# Antibody mutations at the YoeB interface

The target is the bacterial endoribonuclease YoeB: MASFLSKQAKKDAKKIASSGLKSQAQTLLEILQTNPYQPPYEKLVGNLAGYYSRRINIQHRLVYEIHEQERIVRVLRMWTHYE

The starting design is an antibody Fv: VH: EVQLVESGAEVKKPGASVKVSCKASGYTFADYGITWVRQAPGQGLEWMGWIMASLGASNYAQRLQGRVTMTTDTSTSTAYMELRSLRSDDTAVYYCARGSSLFSRRDESGFDPWGQGTLVTVSS VL: DIQMTQSPSSLSASVGDRVTITCRASQSVYDVLNWYQQKPGKAPKLLISAASNLQSGVPSRFSGSGSGTDFTLTISSLQPDDFATYYCQQGYSKPLTFGQGTKLEIK

On the target, the site combines loop residues K43 to A49, Y51 and H81 with strand residues R61, V63, E65, R74, L76, R77 and W79. Numbering is sequential along each chain and follows no antibody scheme. Every structure and outcome here is computed, and none is measured.

## Round 1: heavy-chain S100Q + light-chain Y92D

Heavy-chain S100 hydrogen-bonds through its backbone to target N47, and light-chain Y92 lies against target K43. The pair is predicted to improve binding and becomes the current lead. Q100 keeps that bond, adds another to the N47 backbone and reaches target L48, while D92 forms a salt bridge with K43. Either the longer polar reach or the charge pairing could account for the gain.

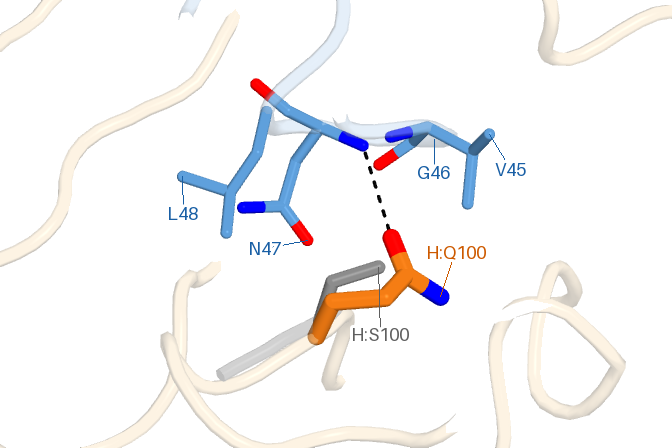
Heavy-chain S100Q near target V45, G46, N47 and L48, with the old side chain gray, the new one orange and target residues blue. Dashes in these pictures mark polar contacts in a single prediction; the discussion ignores those that don't recur across predictions.

## Round 2: heavy-chain S54D + light-chain D92Y

Heavy-chain S54 makes a backbone hydrogen bond to target R77 and touches W79; light-chain D92 pairs with target K43. Predicted affinity is lower than the current lead's. D54 gains a salt bridge with R77, but Y92 gives up the one with K43, and heavy-chain W50 and R106 lose hydrogen bonds to the target backbone. The new ion pair apparently cannot cover these losses.

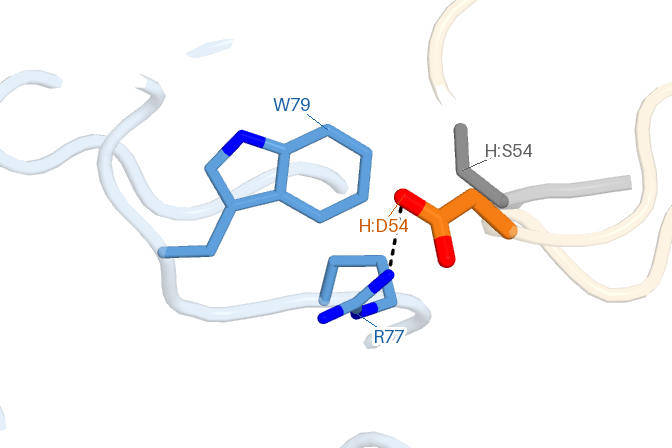
Heavy-chain S54D beside target R77 and W79.

## Round 3: heavy-chain S54N + G99R

S54 sits at target R77 and W79, and G99 just grazes target N47. These mutations are expected to hurt badly. The complex cannot be modelled reliably, leaving no contacts to interpret, though arginine may be too large for the space a glycine occupies.

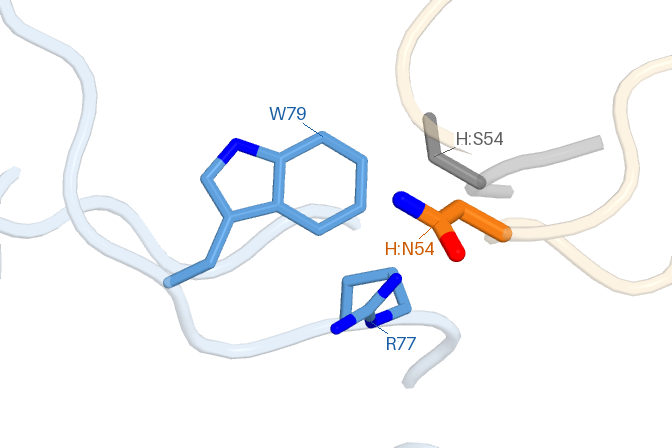
Heavy-chain S54N with target R77 and W79.

## Round 4: heavy-chain G99K + S101A

G99 and S101 make only marginal contact with target N47 and L48, respectively. Predicted affinity is far lower, and the binding geometry is uncertain. Two failures with long, positive side chains at heavy-chain 99 suggest crowding or a charge mismatch, although neither is tested alone.

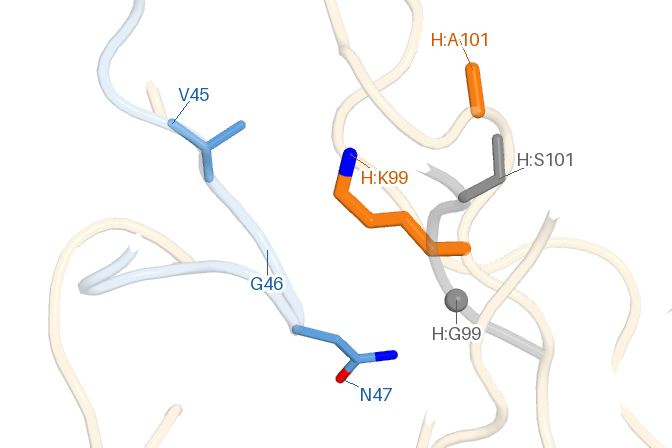
Heavy-chain G99K + S101A near target V45, G46 and N47.

## Round 5: heavy-chain G33R + L102I

G33 is at the edge of target N47, while L102 rests on a hydrophobic patch of target L48, V63 and W79. The combination is predicted to impair binding severely. No trustworthy arrangement emerges. Arginine could crowd N47, or isoleucine's branching could spoil the fit to the patch.

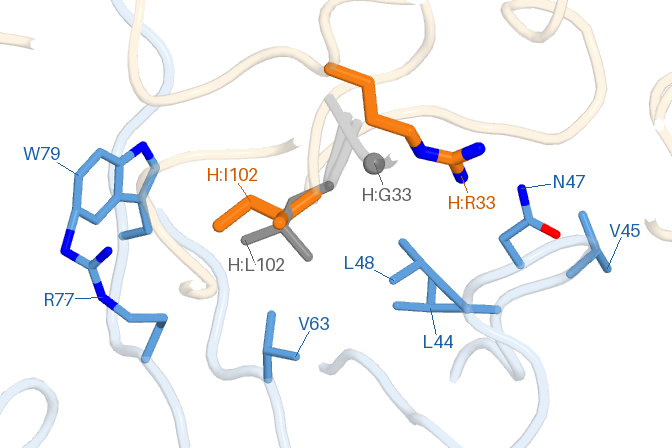
Heavy-chain G33R + L102I with target L44, V45, N47, L48, V63, R77 and W79.

## Round 6: heavy-chain A57E + F103L

A57 hardly reaches target Y51 and L76, and F103 covers target R61, W79, T80 and H81. Predicted affinity is higher, so both mutations join the current lead. E57 hydrogen-bonds to Y51, contacts L76 and forms a salt bridge with target R74, despite the like charge of target E65 nearby. L103 retains only W79 and H81. The glutamate's new contacts are the likelier source of the gain.

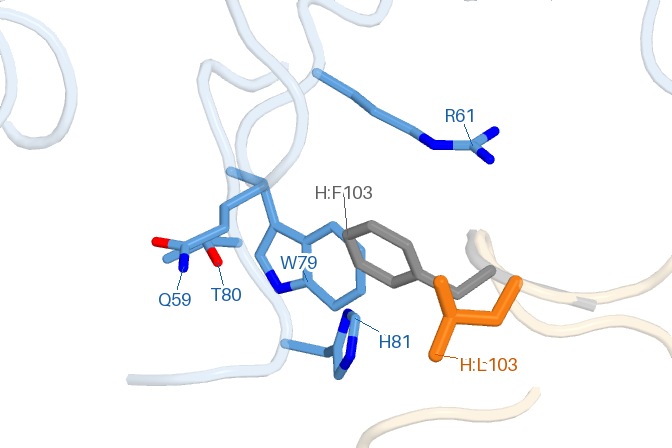
Heavy-chain F103L near target Q59, R61, W79, T80 and H81.

## Round 7: heavy-chain M52D + Q100S

Both M52 and Q100 contact target L48, and Q100 also touches target G46 and hydrogen-bonds to N47. Replacing them is expected to hurt substantially. D52 and S100 are left with only glancing contacts. The likely costs are lost hydrogen bonds and a charge placed beside a hydrophobic leucine.

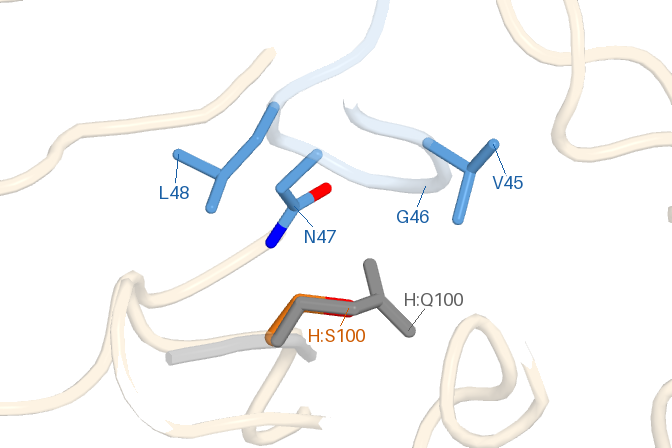
Heavy-chain Q100S with target V45, G46, N47 and L48.

## Round 8: heavy-chain G99S + light-chain D92E

Heavy-chain G99 skims target N47, and light-chain D92 holds the salt bridge to target K43. Predicted affinity is essentially unchanged, and the current lead stays. E92 preserves the bridge. S99 and heavy-chain W47 gain hydrogen bonds to N47, while heavy-chain Q100 trades one of its N47 bonds for the target V45 backbone. A small polar side chain seems to fit at 99, with no net benefit.

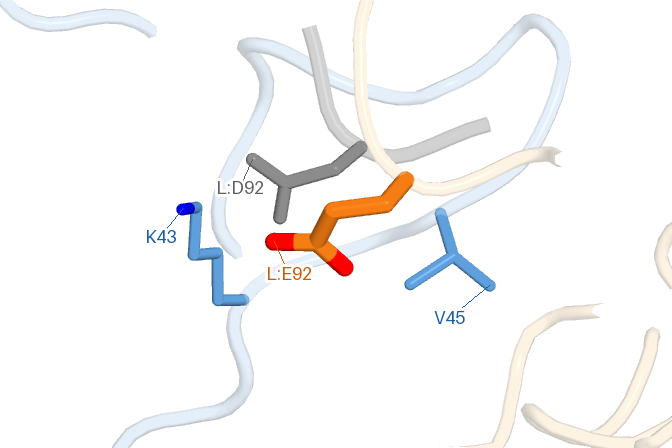
Light-chain D92E beside target K43 and V45.

## Round 9: heavy-chain G33P + L55T

G33 borders target N47, and L55 leans on target V63, L76 and R77. This pair is predicted to impair binding sharply. P33 presses against N47, T55 loses V63, and heavy-chain S54 and Q100 lose their backbone hydrogen bonds to the target. Proline may distort its loop, while threonine offers less hydrophobic surface than leucine.

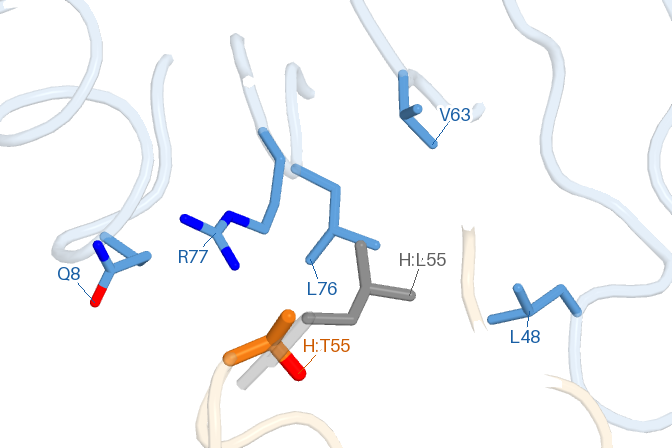
Heavy-chain L55T near target Q8, L48, V63, L76 and R77.

## Round 10: heavy-chain L102P + light-chain G91Y

Heavy-chain L102 contacts target V63 and W79, and light-chain G91 shares a backbone-to-backbone hydrogen bond with target G46. The result is a much lower predicted affinity. Y91 keeps that bond and adds contact with target V45 and G46, but P102 trades V63 for L48, and heavy-chain Q100 loses both bonds to target N47. Either proline's rigidity or tyrosine's bulk could be displacing the heavy-chain loop.

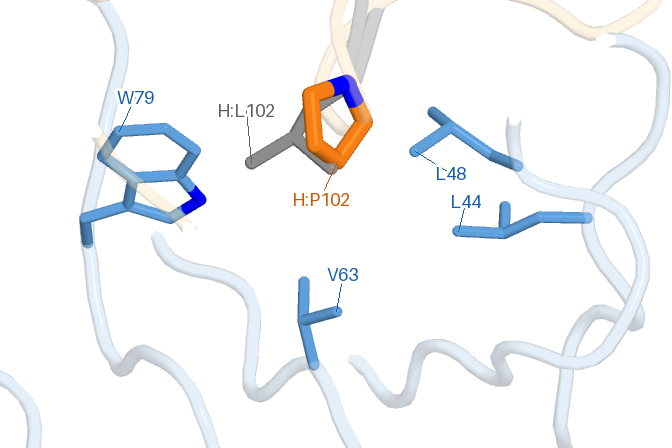
Heavy-chain L102P with target L44, L48, V63 and W79.

## Round 11: heavy-chain S54N + N59D

S54 binds target R77 through its backbone, and N59 only brushes target Y51. No appreciable effect on binding is predicted, and neither mutation is kept. Both contacts persist, as is plausible for a backbone bond and a peripheral side chain. The tolerance of N54 here points to G99R as the problem in round 3.

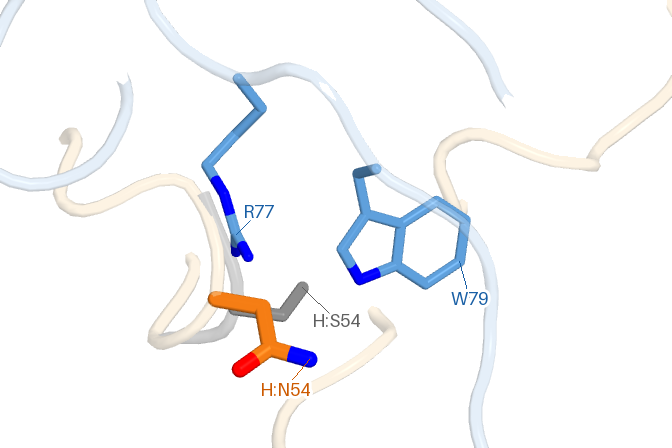
Heavy-chain S54N next to target R77 and W79.

## Round 12: heavy-chain G99S + light-chain D92Y

Heavy-chain G99 lies just within reach of target N47, and light-chain D92 is paired with target K43. Predicted affinity stays level, leaving the current lead in place. S99 again hydrogen-bonds to N47, while Y92 drops the salt bridge. Since round 8 keeps the bridge and fares similarly, it appears dispensable, at least alongside S99.

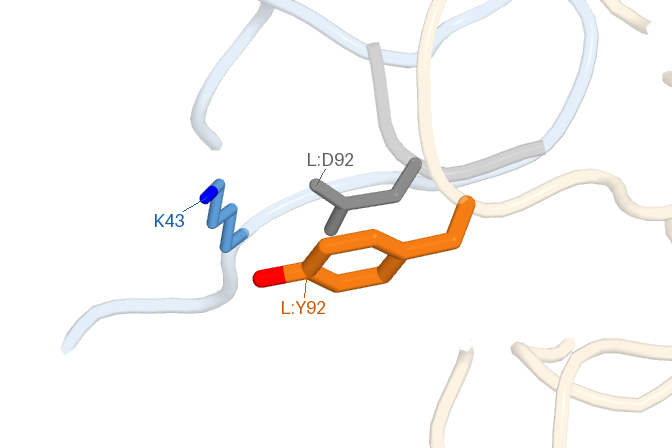
Light-chain D92Y beside target K43.

## Round 13: heavy-chain T35I + E57G

T35 makes slight contact with target N47, whereas E57 engages target Y51, R74 and L76. The mutations are expected to hurt. I35 sits more closely against N47, but G57 has no lasting contact with the target. Losing the glutamate's hydrogen bond and salt bridge is the probable cause, consistent with round 6.

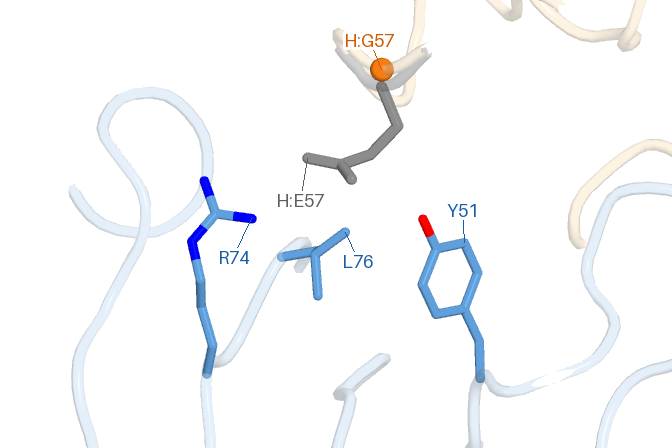
Heavy-chain E57G with target Y51, R74 and L76.

## Round 14: light-chain V32W + K94I

V32 rests against target V45, while K94 hydrogen-bonds to the backbone of target N47 and A49. Predicted affinity is markedly lower. W32 still meets V45 but finds no new partner, and I94 nearly loses touch with the loop. Isoleucine's side chain cannot donate hydrogen bonds, which may explain the drop, though tryptophan's bulk could contribute.

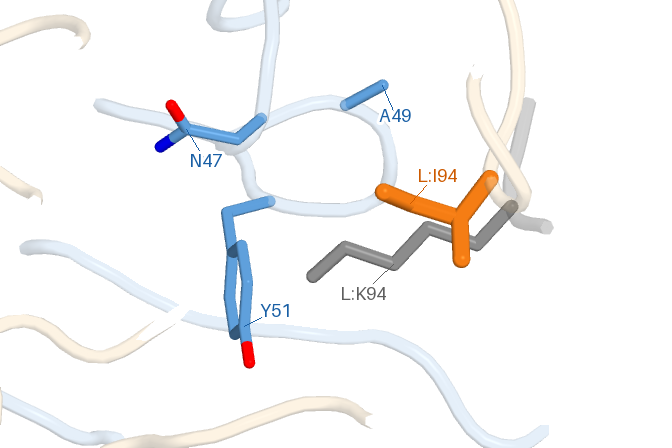
Light-chain K94I near target N47, A49 and Y51.

## Round 15: heavy-chain W50N + L103D

W50 spans target N47, L48 and Y51 and hydrogen-bonds to the N47 backbone; L103 touches target W79 and H81. The pair is expected to help and is carried into the current lead. N50 contacts only N47, while D103 keeps both neighbors and adds a hydrogen bond to H81. Heavy-chain L102 regains target L48, and light-chain D92 adds a backbone bond to target K43. A polar partner may suit H81, and a smaller residue at 50 may let the loop settle.

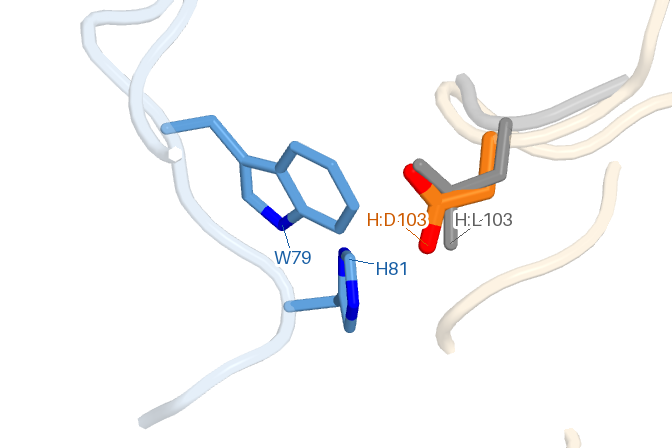
Heavy-chain L103D beside target W79 and H81.

## Round 16: heavy-chain N50W + D103F

N50 touches target N47, and D103 contacts target W79 and hydrogen-bonds to H81. Restoring the starting aromatics is predicted to impair binding. W50 recovers target L48 and Y51, and F103 adds R61 and T80. However, the H81 bond disappears, along with heavy-chain N59's bond to Y51 and light-chain D92's backbone bond to target K43. Broader contact seems a poor exchange for these polar interactions.

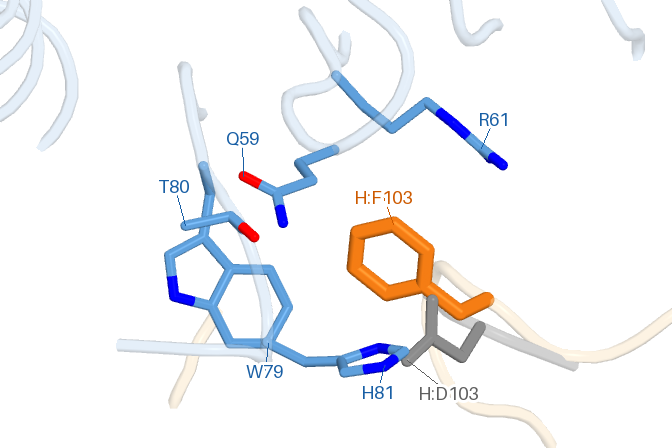
Heavy-chain D103F with target Q59, R61, W79, T80 and H81.

## Round 17: heavy-chain T35L + F111V

Both T35 and F111 lie at the fringe of target N47, with F111 also near G46. Binding is predicted to be about the same, so the current lead stands. L35 moves closer to N47, and V111 falls out of steady contact. The effects may be small or may cancel.

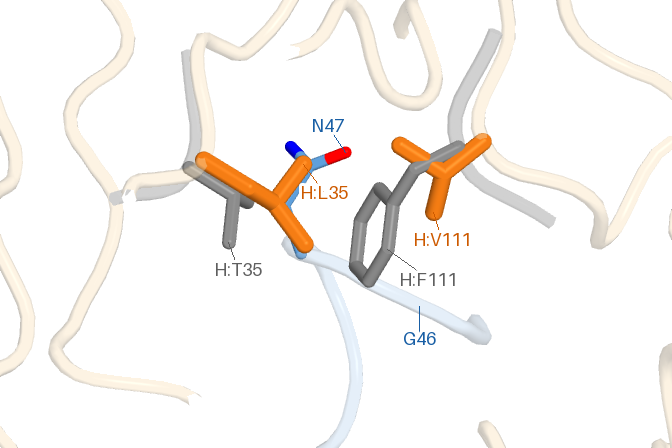
Heavy-chain T35L + F111V near target G46 and N47.

## Round 18: heavy-chain G99D + S101V

G99 and S101 scarcely touch target N47 and L48, respectively. Together the mutations are expected to hurt greatly. D99 hydrogen-bonds to N47 and V101 remains peripheral, while heavy-chain Q100 trades an N47 bond for one to target V45. Serine at 99 produces similar shifts without a penalty, so these contacts do not explain the drop. Burying a charge or straining the loop with valine might.

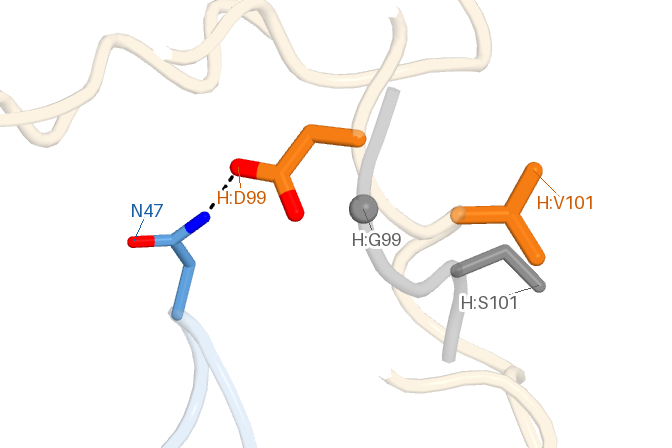
Heavy-chain G99D + S101V beside target N47.

## The final design

The best design comes from round 15 and carries heavy-chain W50N + A57E + S100Q + F103D and light-chain Y92D. Its predicted affinity is far higher than the starting design's, and its interface is modelled with confidence.

Its sequence is: VH: EVQLVESGAEVKKPGASVKVSCKASGYTFADYGITWVRQAPGQGLEWMGNIMASLGESNYAQRLQGRVTMTTDTSTSTAYMELRSLRSDDTAVYYCARGQSLDSRRDESGFDPWGQGTLVTVSS VL: DIQMTQSPSSLSASVGDRVTITCRASQSVYDVLNWYQQKPGKAPKLLISAASNLQSGVPSRFSGSGSGTDFTLTISSLQPDDFATYYCQQGDSKPLTFGQGTKLEIK

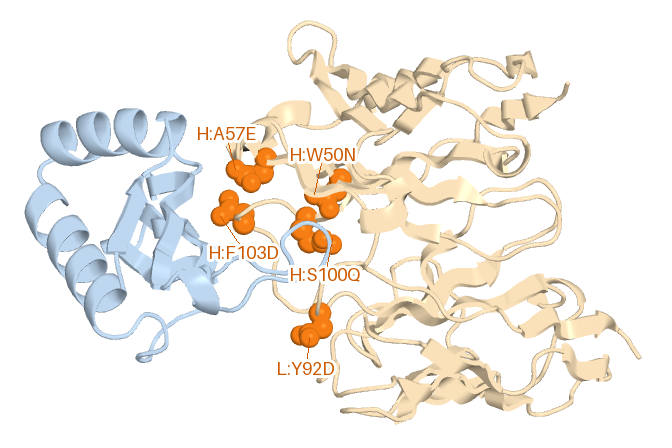
The whole final complex, with the target pale blue, the binder pale orange and side chains that differ from the start as orange spheres.

## What YoeB wants from a binder

The predictions favor polar partners for the backbone of the target's K43 to A49 loop, supplied by heavy-chain Q100 and R106 and light-chain G91 and K94. Beside that loop, they favor hydrophobic side chains: heavy-chain M52 on target L48, L55 near target Y51 and L76, and L102 on target L48, V63 and W79.

Acidic residues suit the polar edges. Heavy-chain E57 pairs with target R74 and Y51, and heavy-chain D103 with target H81, the latter favored together with a compact N50. Light-chain 92 accepts either acid opposite target K43, although that salt bridge appears optional.

Around target N47, the predictions favor glycine at heavy-chain 33 and glycine or serine at 99. Avoid charge at heavy-chain 33, 52 and 99, proline at 33 and 102, and large aromatics at light-chain 32 and 91. Because every mutation is tested in a pair, these single-position preferences remain inferences.